Student: The target is a MerR-family DNA-binding transcriptional regulator from Actinopolymorpha: MNSYSSGQAADRSGFSIDTLRYYERIGLLKGINRTESGQRRFTDEDVTWLRLLRCMRDTEMPLAEMRRYADLHRAGPARLVERLALLEEHGRRVEHRLAHLQSCWTVIQDEIQTAAEAEQPVS

The starting antibody Fv, numbered sequentially along each chain, is: VH: QVHLVQSGAEVKKPGASVKVSCKASGYTFTDDEMHWVRQAPGQRLEWMGWIHPAIGFTRYSQKFQDRVTITRDTSASTAYMELSSLRSEDTAVYYCALGIYDDDPGIEVIWGQGTMVTVSS VL: DIVMTQSPDSLAVSLGERATINCKSSQNLVDPDDGKNYLAWYQQKPGQPPKLLFYWASTRASGVPDRFSGSGSGTDFTLTISSLQAEDVAVYYCHQTLSEPSTFGGGTKVEIK

Folding the sequences together gives this model.
Amino acid sequence: MNSYSSGQAADRSGFSIDTLRYYERIGLLKGINRTESGQRRFTDEDVTWLRLLRCMRDTEMPLAEMRRYADLHRAGPARLVERLALLEEHGRRVEHRLAHLQSCWTVIQDEIQTAAEAEQPVS
Amino acid sequence: QVHLVQSGAEVKKPGASVKVSCKASGYTFTDDEMHWVRQAPGQRLEWMGWIHPAIGFTRYSQKFQDRVTITRDTSASTAYMELSSLRSEDTAVYYCALGIYDDDPGIEVIWGQGTMVTVSS
Amino acid sequence: DIVMTQSPDSLAVSLGERATINCKSSQNLVDPDDGKNYLAWYQQKPGQPPKLLFYWASTRASGVPDRFSGSGSGTDFTLTISSLQAEDVAVYYCHQTLSEPSTFGGGTKVEIK
């Protein structure tokens, strides 16, 4: 099947149907097909796009940058350099955050070890 | 708790412009919508347009599209509505309204106190 | 544009009695994608901004007393005040947000008889 309802697209992307409607209003989604009765019909390409938007949100990309990226993406290959620059800047922020989280996890692991050792008899 | 405070009443002559401000306090501009709605004396409410404060995206009612400009200053948490080429029929109270979408308790709409704009010769 | 028609234009009701306000839209307000009616009710007292009472036709906004109820679907909607109180004297508006421009009804002024 190459066609999805709003509910199916929401399930596959982790967004709510309300979020999909909102993203269409603000231009993060464009060109979504409709049935004769007015229901949204998402393509495989639309779902792939939504999964990218999900990753951008989960990595805390600002909505304004997401909208800028969407505009550049729709403008096609002529704007590839600008599109890549925007992604690379966000990627640097993500890499910094990953390194910080790894450092924090190490601190937490050490605290777990310390608490576990406090349960030991005096030797 | 969000509060919207609008600029004070204005008296304008036909042909002039007016710019009404709407400052949000207790609120960081995010994914919500800031709407502008007017009400002429004794008349129904009339939607003019909206802005997404975080991204600056705007939509305008076709009736006002060539005379209205909605903007914002994110550092000041303030939205603005400018209406040009004023006529006497533009005499109204102008409201800003913030639509907040939240899964719990759901939808909230916060209104500014209103700004009276009087257009007279 | 979707035209919103309210009736009556004004309504005089004795304290403690039921007030019923009707709103009819020129188009179906159900979004077929989510099944919701994009219809809201507002209360406006003189010199004050509107106050949201209901959204999605029948979902109560925060802080709205139980004596208010919203009902209806499609093109026909009703706001009911089961036992009118003095503080309920106001103009009531329906508002559709299904399609832009969002549009308001002409209002129903509720007064004490």

Tutor: All structures and binding changes here are computed predictions, not measurements.

Student: The first candidate has VH F57Q and G106F. Phe57 rests against target Ile26 and Arg67; Gly106 has no steady contact. Is it a stronger binder?

Tutor: Yes, predicted to be far stronger, and it becomes the working design. VH Gln57 still touches target Ile26 and hydrogen-bonds to Arg67 and the Arg25 backbone, while VH Phe106 finds no steady partner. Glutamine's amide probably suits these polar groups, though either edit could contribute.

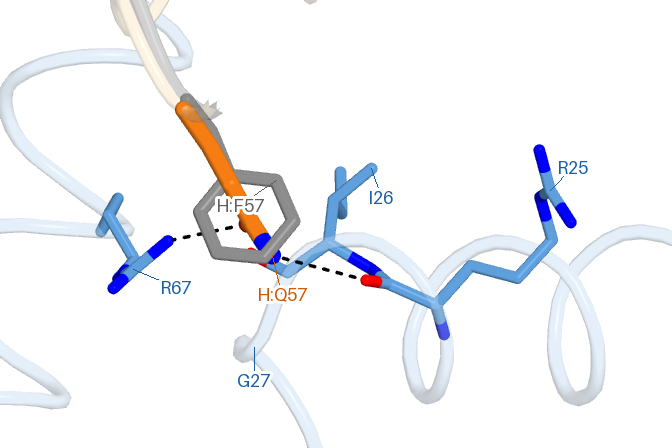
VH F57Q, old side chain gray and new orange, with target Arg25, Ile26 and Arg67 in blue. Dashes in these pictures mark polar contacts in a single prediction; the text counts only contacts that most of the models share.

Student: Next come VH G99A and P105G, where neither old residue has a lasting contact. The predicted consequence?

Tutor: Improvement, so both stay. The VH Gly105 backbone hydrogen-bonds to target Ser16 and Thr19. Replacing proline frees a backbone NH and may let the loop settle, although Ala99 could also help.

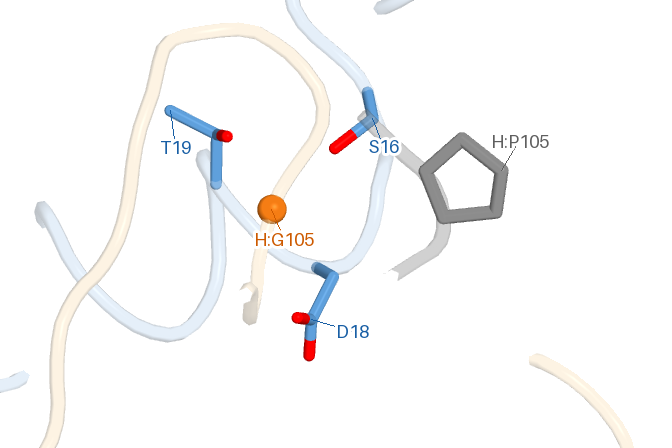
VH P105G near target Ser16, Asp18 and Thr19, with the old binder laid onto the new pose.

Student: VH Tyr101 touches target Tyr22 and hydrogen-bonds to Arg25; VL Asp34 touches target Ile17. Do VH Y101Q and VL D34E reduce the hold?

Tutor: Yes, the predicted hold is greatly reduced. No reliable pose emerges, so blaming the lost aromatic ring is only a guess.

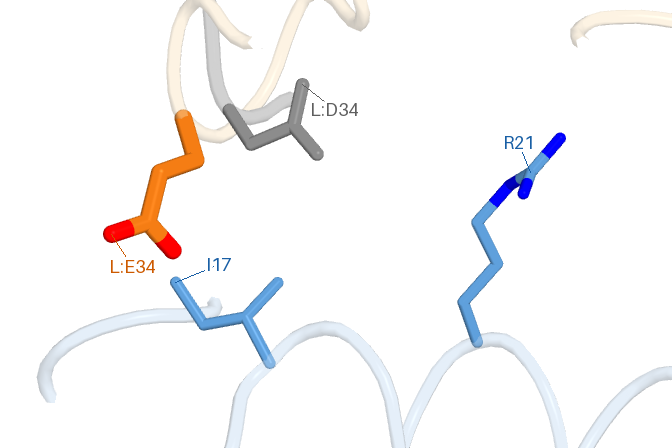
VL D34E with target Ile17 and Arg21.

Student: VH Asp104 bonds through its backbone to target Ser16. VL Pro32 does so to target Gln39, and lies against Ser37 and Gly38. Is binding worse or better with VH D104Y and VL P32W?

Tutor: Worse, as modelled. Both bonds survive, and VH Tyr104 adds one to target Thr19, but VL Trp32 loses proline's packing. That target turn may prefer a compact partner.

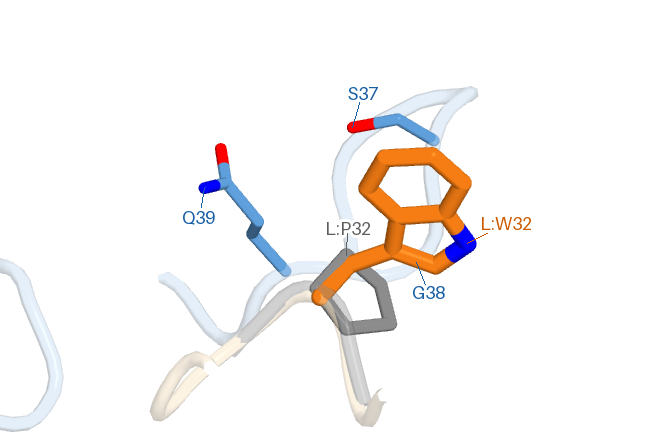
VL P32W with target Ser37, Gly38 and Gln39.

Student: VH Arg59 hydrogen-bonds to target Arg25's backbone, and VH Phe106's backbone to target Asp18. Are R59I and F106L deleterious together?

Tutor: Yes, predicted to be deleterious. VH Leu106 keeps its bond, whereas Ile59 loses steady contact, perhaps because its side chain cannot donate a hydrogen bond.

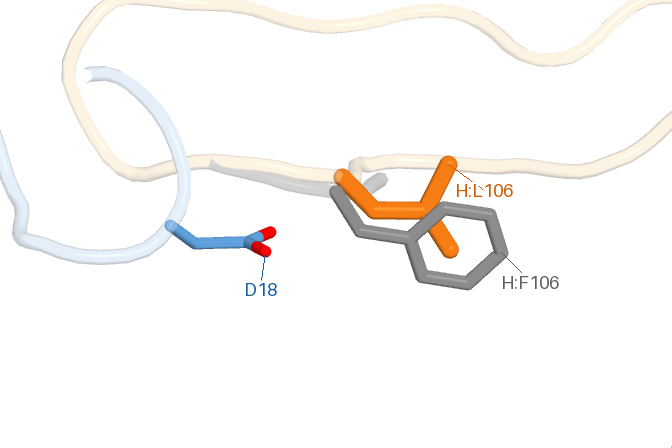
VH F106L with target Asp18.

Student: VH Gln57 bonds to target Arg25 and Arg67; VH Asp103 forms salt bridges with target Arg54 and Arg57. Which way does affinity move with VH Q57Y and D103Q?

Tutor: Sharply downward, in the prediction. VH Tyr57 only grazes the target, and Gln103 trades both bridges for a hydrogen bond to target Arg54. Both losses plausibly matter.

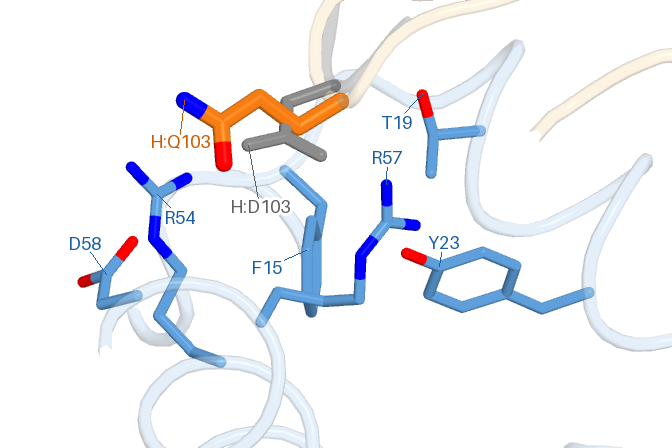
VH D103Q with target Phe15, Thr19, Arg54 and Arg57.

Student: VH Asp31 and His52 both hydrogen-bond to target Tyr22, and Asp31 pairs with target Arg57. Do VH D31I and H52F make a stronger binder?

Tutor: No, a far weaker one is predicted. Both replacements touch target Tyr22, but those polar bonds vanish. Nonpolar contact seems a poor substitute.

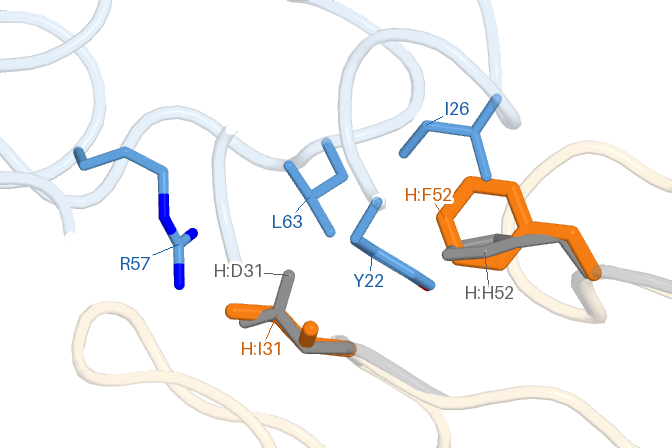
VH D31I and H52F with target Tyr22, Ile26, Arg57 and Leu63.

Student: VH His52 also touches target Ile26, while VH Ile55 nestles against target Ile26, Leu63 and Arg67. A verdict on the predicted effect of H52M with I55T?

Tutor: Decline, and a large one. VH Met52 keeps the packing without the bond to target Tyr22, and VH Thr55 touches target Ala64 and Arg67, leaving Ile26 and Leu63. Threonine may be too small and polar for that patch.

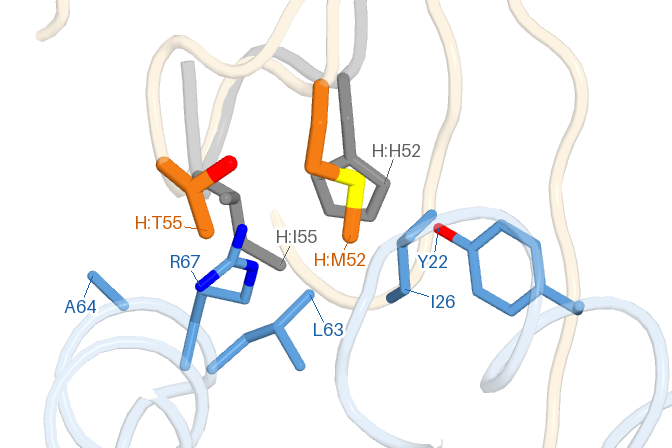
VH H52M and I55T with target Tyr22, Ile26, Leu63, Ala64 and Arg67.

Student: VH Gln57 and Tyr101 both hydrogen-bond to target Arg25. Do Q57D and Y101F loosen the hold?

Tutor: Yes, the modelled hold is reduced. VH Asp57 gains a salt bridge to target Arg67, and VH Phe101 still meets target Tyr22, but neither bonds to Arg25. The new charge pair apparently cannot compensate.

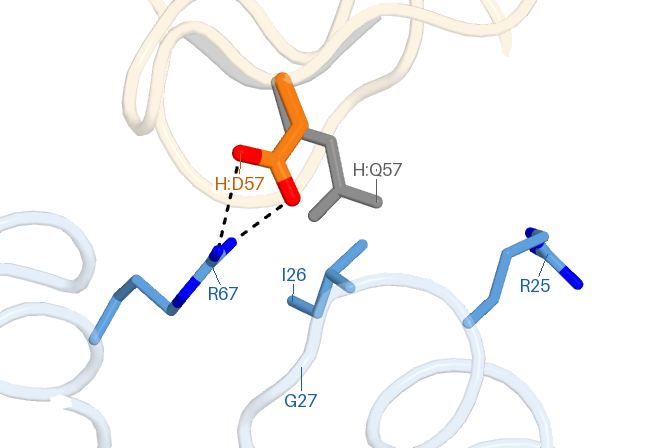
VH Q57D with target Arg25, Ile26 and Arg67.

Student: VL Asp34 sits against target Ile17. Is binding worse or better with D34S alone?

Tutor: Better, by prediction, and it joins the working design. VL Ser34 keeps that contact and Asp33 gains packing against target Ser6 and Gln39, though VL Asp31 loses its bridge to target Arg21. Shedding charge may help: in the starting design, VL Asp34 lies near the similarly negative target Asp18.

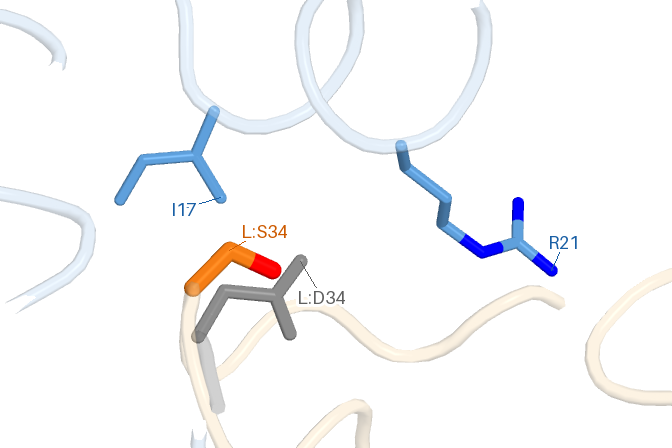
VL D34S with target Ile17 and Arg21.

Student: VH Asp103 now contacts target Phe15, Ser16 and Thr19 and bridges to Arg54; VL Asp31 just brushes target Ile17 and Arg40. Is VH D103W with VL D31E deleterious?

Tutor: Yes, deleterious in the prediction. VL Glu31 gains a bridge to target Arg40, but VH Trp103 gives up the one to target Arg54, which probably matters more.

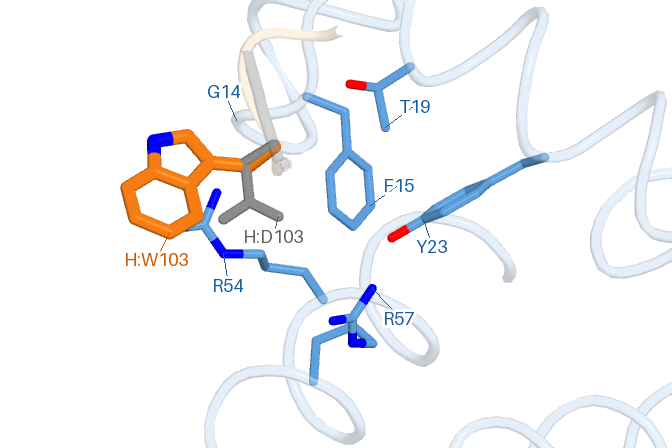
VH D103W with target Phe15, Thr19 and Arg54.

Student: VL Tyr38 lies against target Asp18 and Arg21, hydrogen-bonding to Asp18. Where does affinity go with VL Y38R plus VH D103E, at target Arg54's partner?

Tutor: Steeply downward, as computed. VL Arg38 pairs with target Asp18, but the pose shifts and VH Glu103 merely skims target Arg34 and Arg40. Matching charges seemingly need the right geometry; either edit could cause the shift.

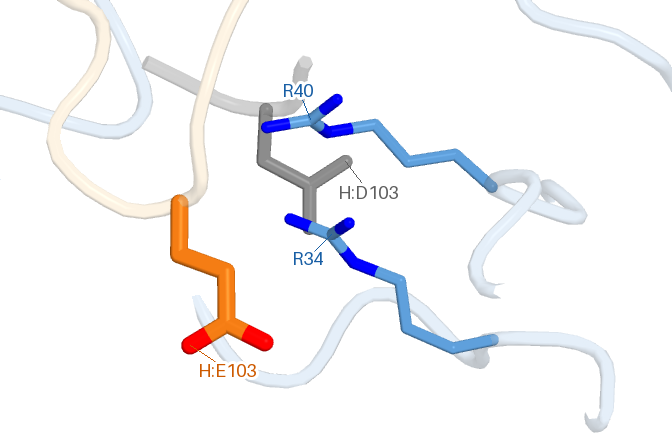
VH D103E with target Arg34 and Arg40, the old binder laid onto the new pose.

Student: VH Ile55 covers target Ile26 and Leu63; VL Pro32 fits against target Gly38 and Gln39. Do VH I55T and VL P32S give a stronger binder?

Tutor: No, it is expected to be much weaker. Lost nonpolar packing is a plausible cause, but there is no trustworthy pose to inspect.

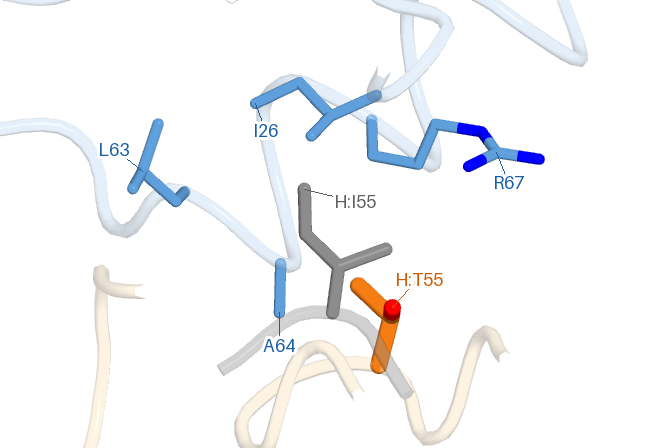
VH I55T with target Ile26, Leu63, Ala64 and Arg67, the candidate laid onto the working design's pose.

Student: VH D103P alone replaces the aspartate paired with target Arg54. The predicted consequence?

Tutor: Decline. VH Pro103 still meets target Phe15, Ser16 and Thr19, but the salt bridge goes, as does VH Gly105's bond to target Ser16. Lost charge and a stiffer loop may both contribute.

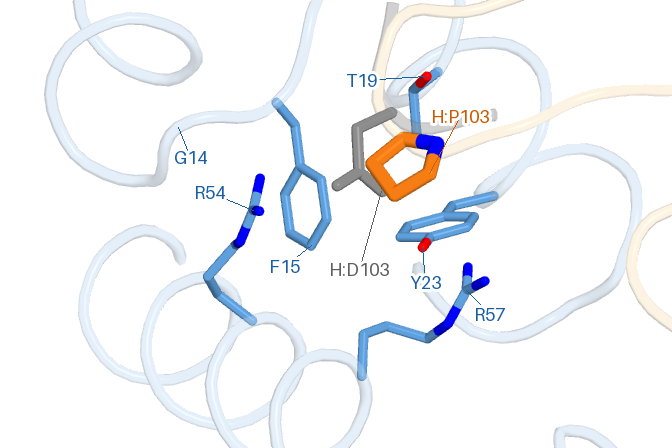
VH D103P with target Phe15, Thr19 and Arg54.

Student: VL Leu98 bonds through its backbone to target Arg21. Does L98S reduce the hold?

Tutor: Yes, the predicted hold drops greatly. That bond persists, although VH Asp31 loses contact with target Tyr22. The local contacts don't explain the drop.

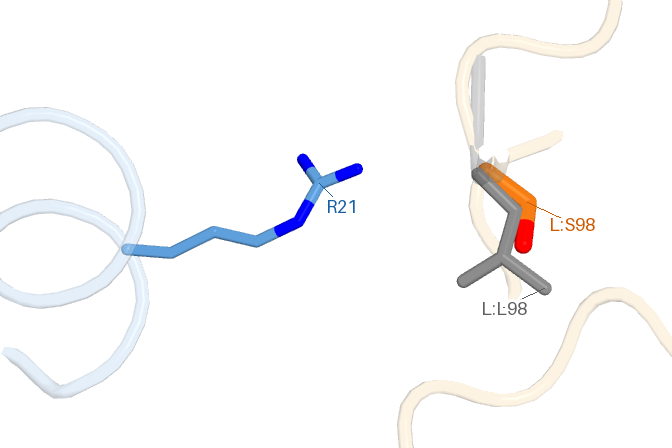
VL L98S with target Arg21.

Student: Is binding worse or better with VL Y38H, replacing the tyrosine against target Asp18 and Arg21?

Tutor: Far worse, as modelled, with no dependable pose. Histidine may be too short to reproduce tyrosine's hydrogen bond and packing.

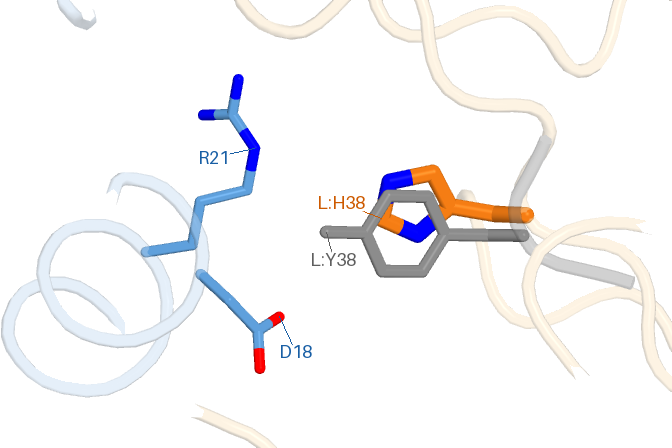
VL Y38H with target Asp18 and Arg21.

Student: Which design is best overall?

Tutor: The one carrying VH F57Q, G99A, P105G and G106F with VL D34S, predicted to bind far better than the start: VH: QVHLVQSGAEVKKPGASVKVSCKASGYTFTDDEMHWVRQAPGQRLEWMGWIHPAIGQTRYSQKFQDRVTITRDTSASTAYMELSSLRSEDTAVYYCALAIYDDDGFIEVIWGQGTMVTVSS VL: DIVMTQSPDSLAVSLGERATINCKSSQNLVDPDSGKNYLAWYQQKPGQPPKLLFYWASTRASGVPDRFSGSGSGTDFTLTISSLQAEDVAVYYCHQTLSEPSTFGGGTKVEIK

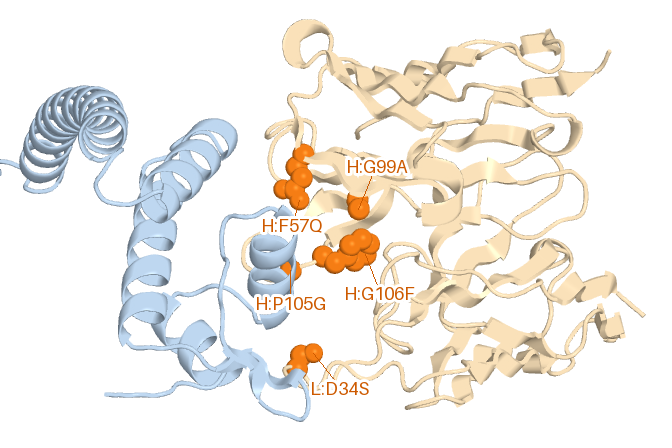
The final complex, target pale blue and binder pale orange, with side chains that differ from the start as orange spheres.

Student: What does this target want from a binder?

Tutor: The predictions favor well-placed acids facing its arginines: VH Asp31, Glu33 and Asp103 meet target Arg57, Arg25 and Arg54 respectively, and VL Asp33 meets target Arg40. Around target Tyr22, Arg25 and Ile26, they favor side chains that both pack and hydrogen-bond, namely VH His52, Gln57 and Tyr101, beside hydrophobic Ile55. Along target Ser16 to Arg21, they favor flexible VH Gly105, small neutral VL Ser34 and aromatic VL Tyr38. Compact VL Pro32 suits the turn at target Gly38.

They disfavor trading polar bonds for nonpolar bulk, replacing VH Asp103, or shrinking VH Ile55, VL Tyr38 or VL Leu98. The evidence is clearest at VH 103 and VL 34, 38 and 98, where edits appear alone; the rest is inferred from paired edits and modelled contacts.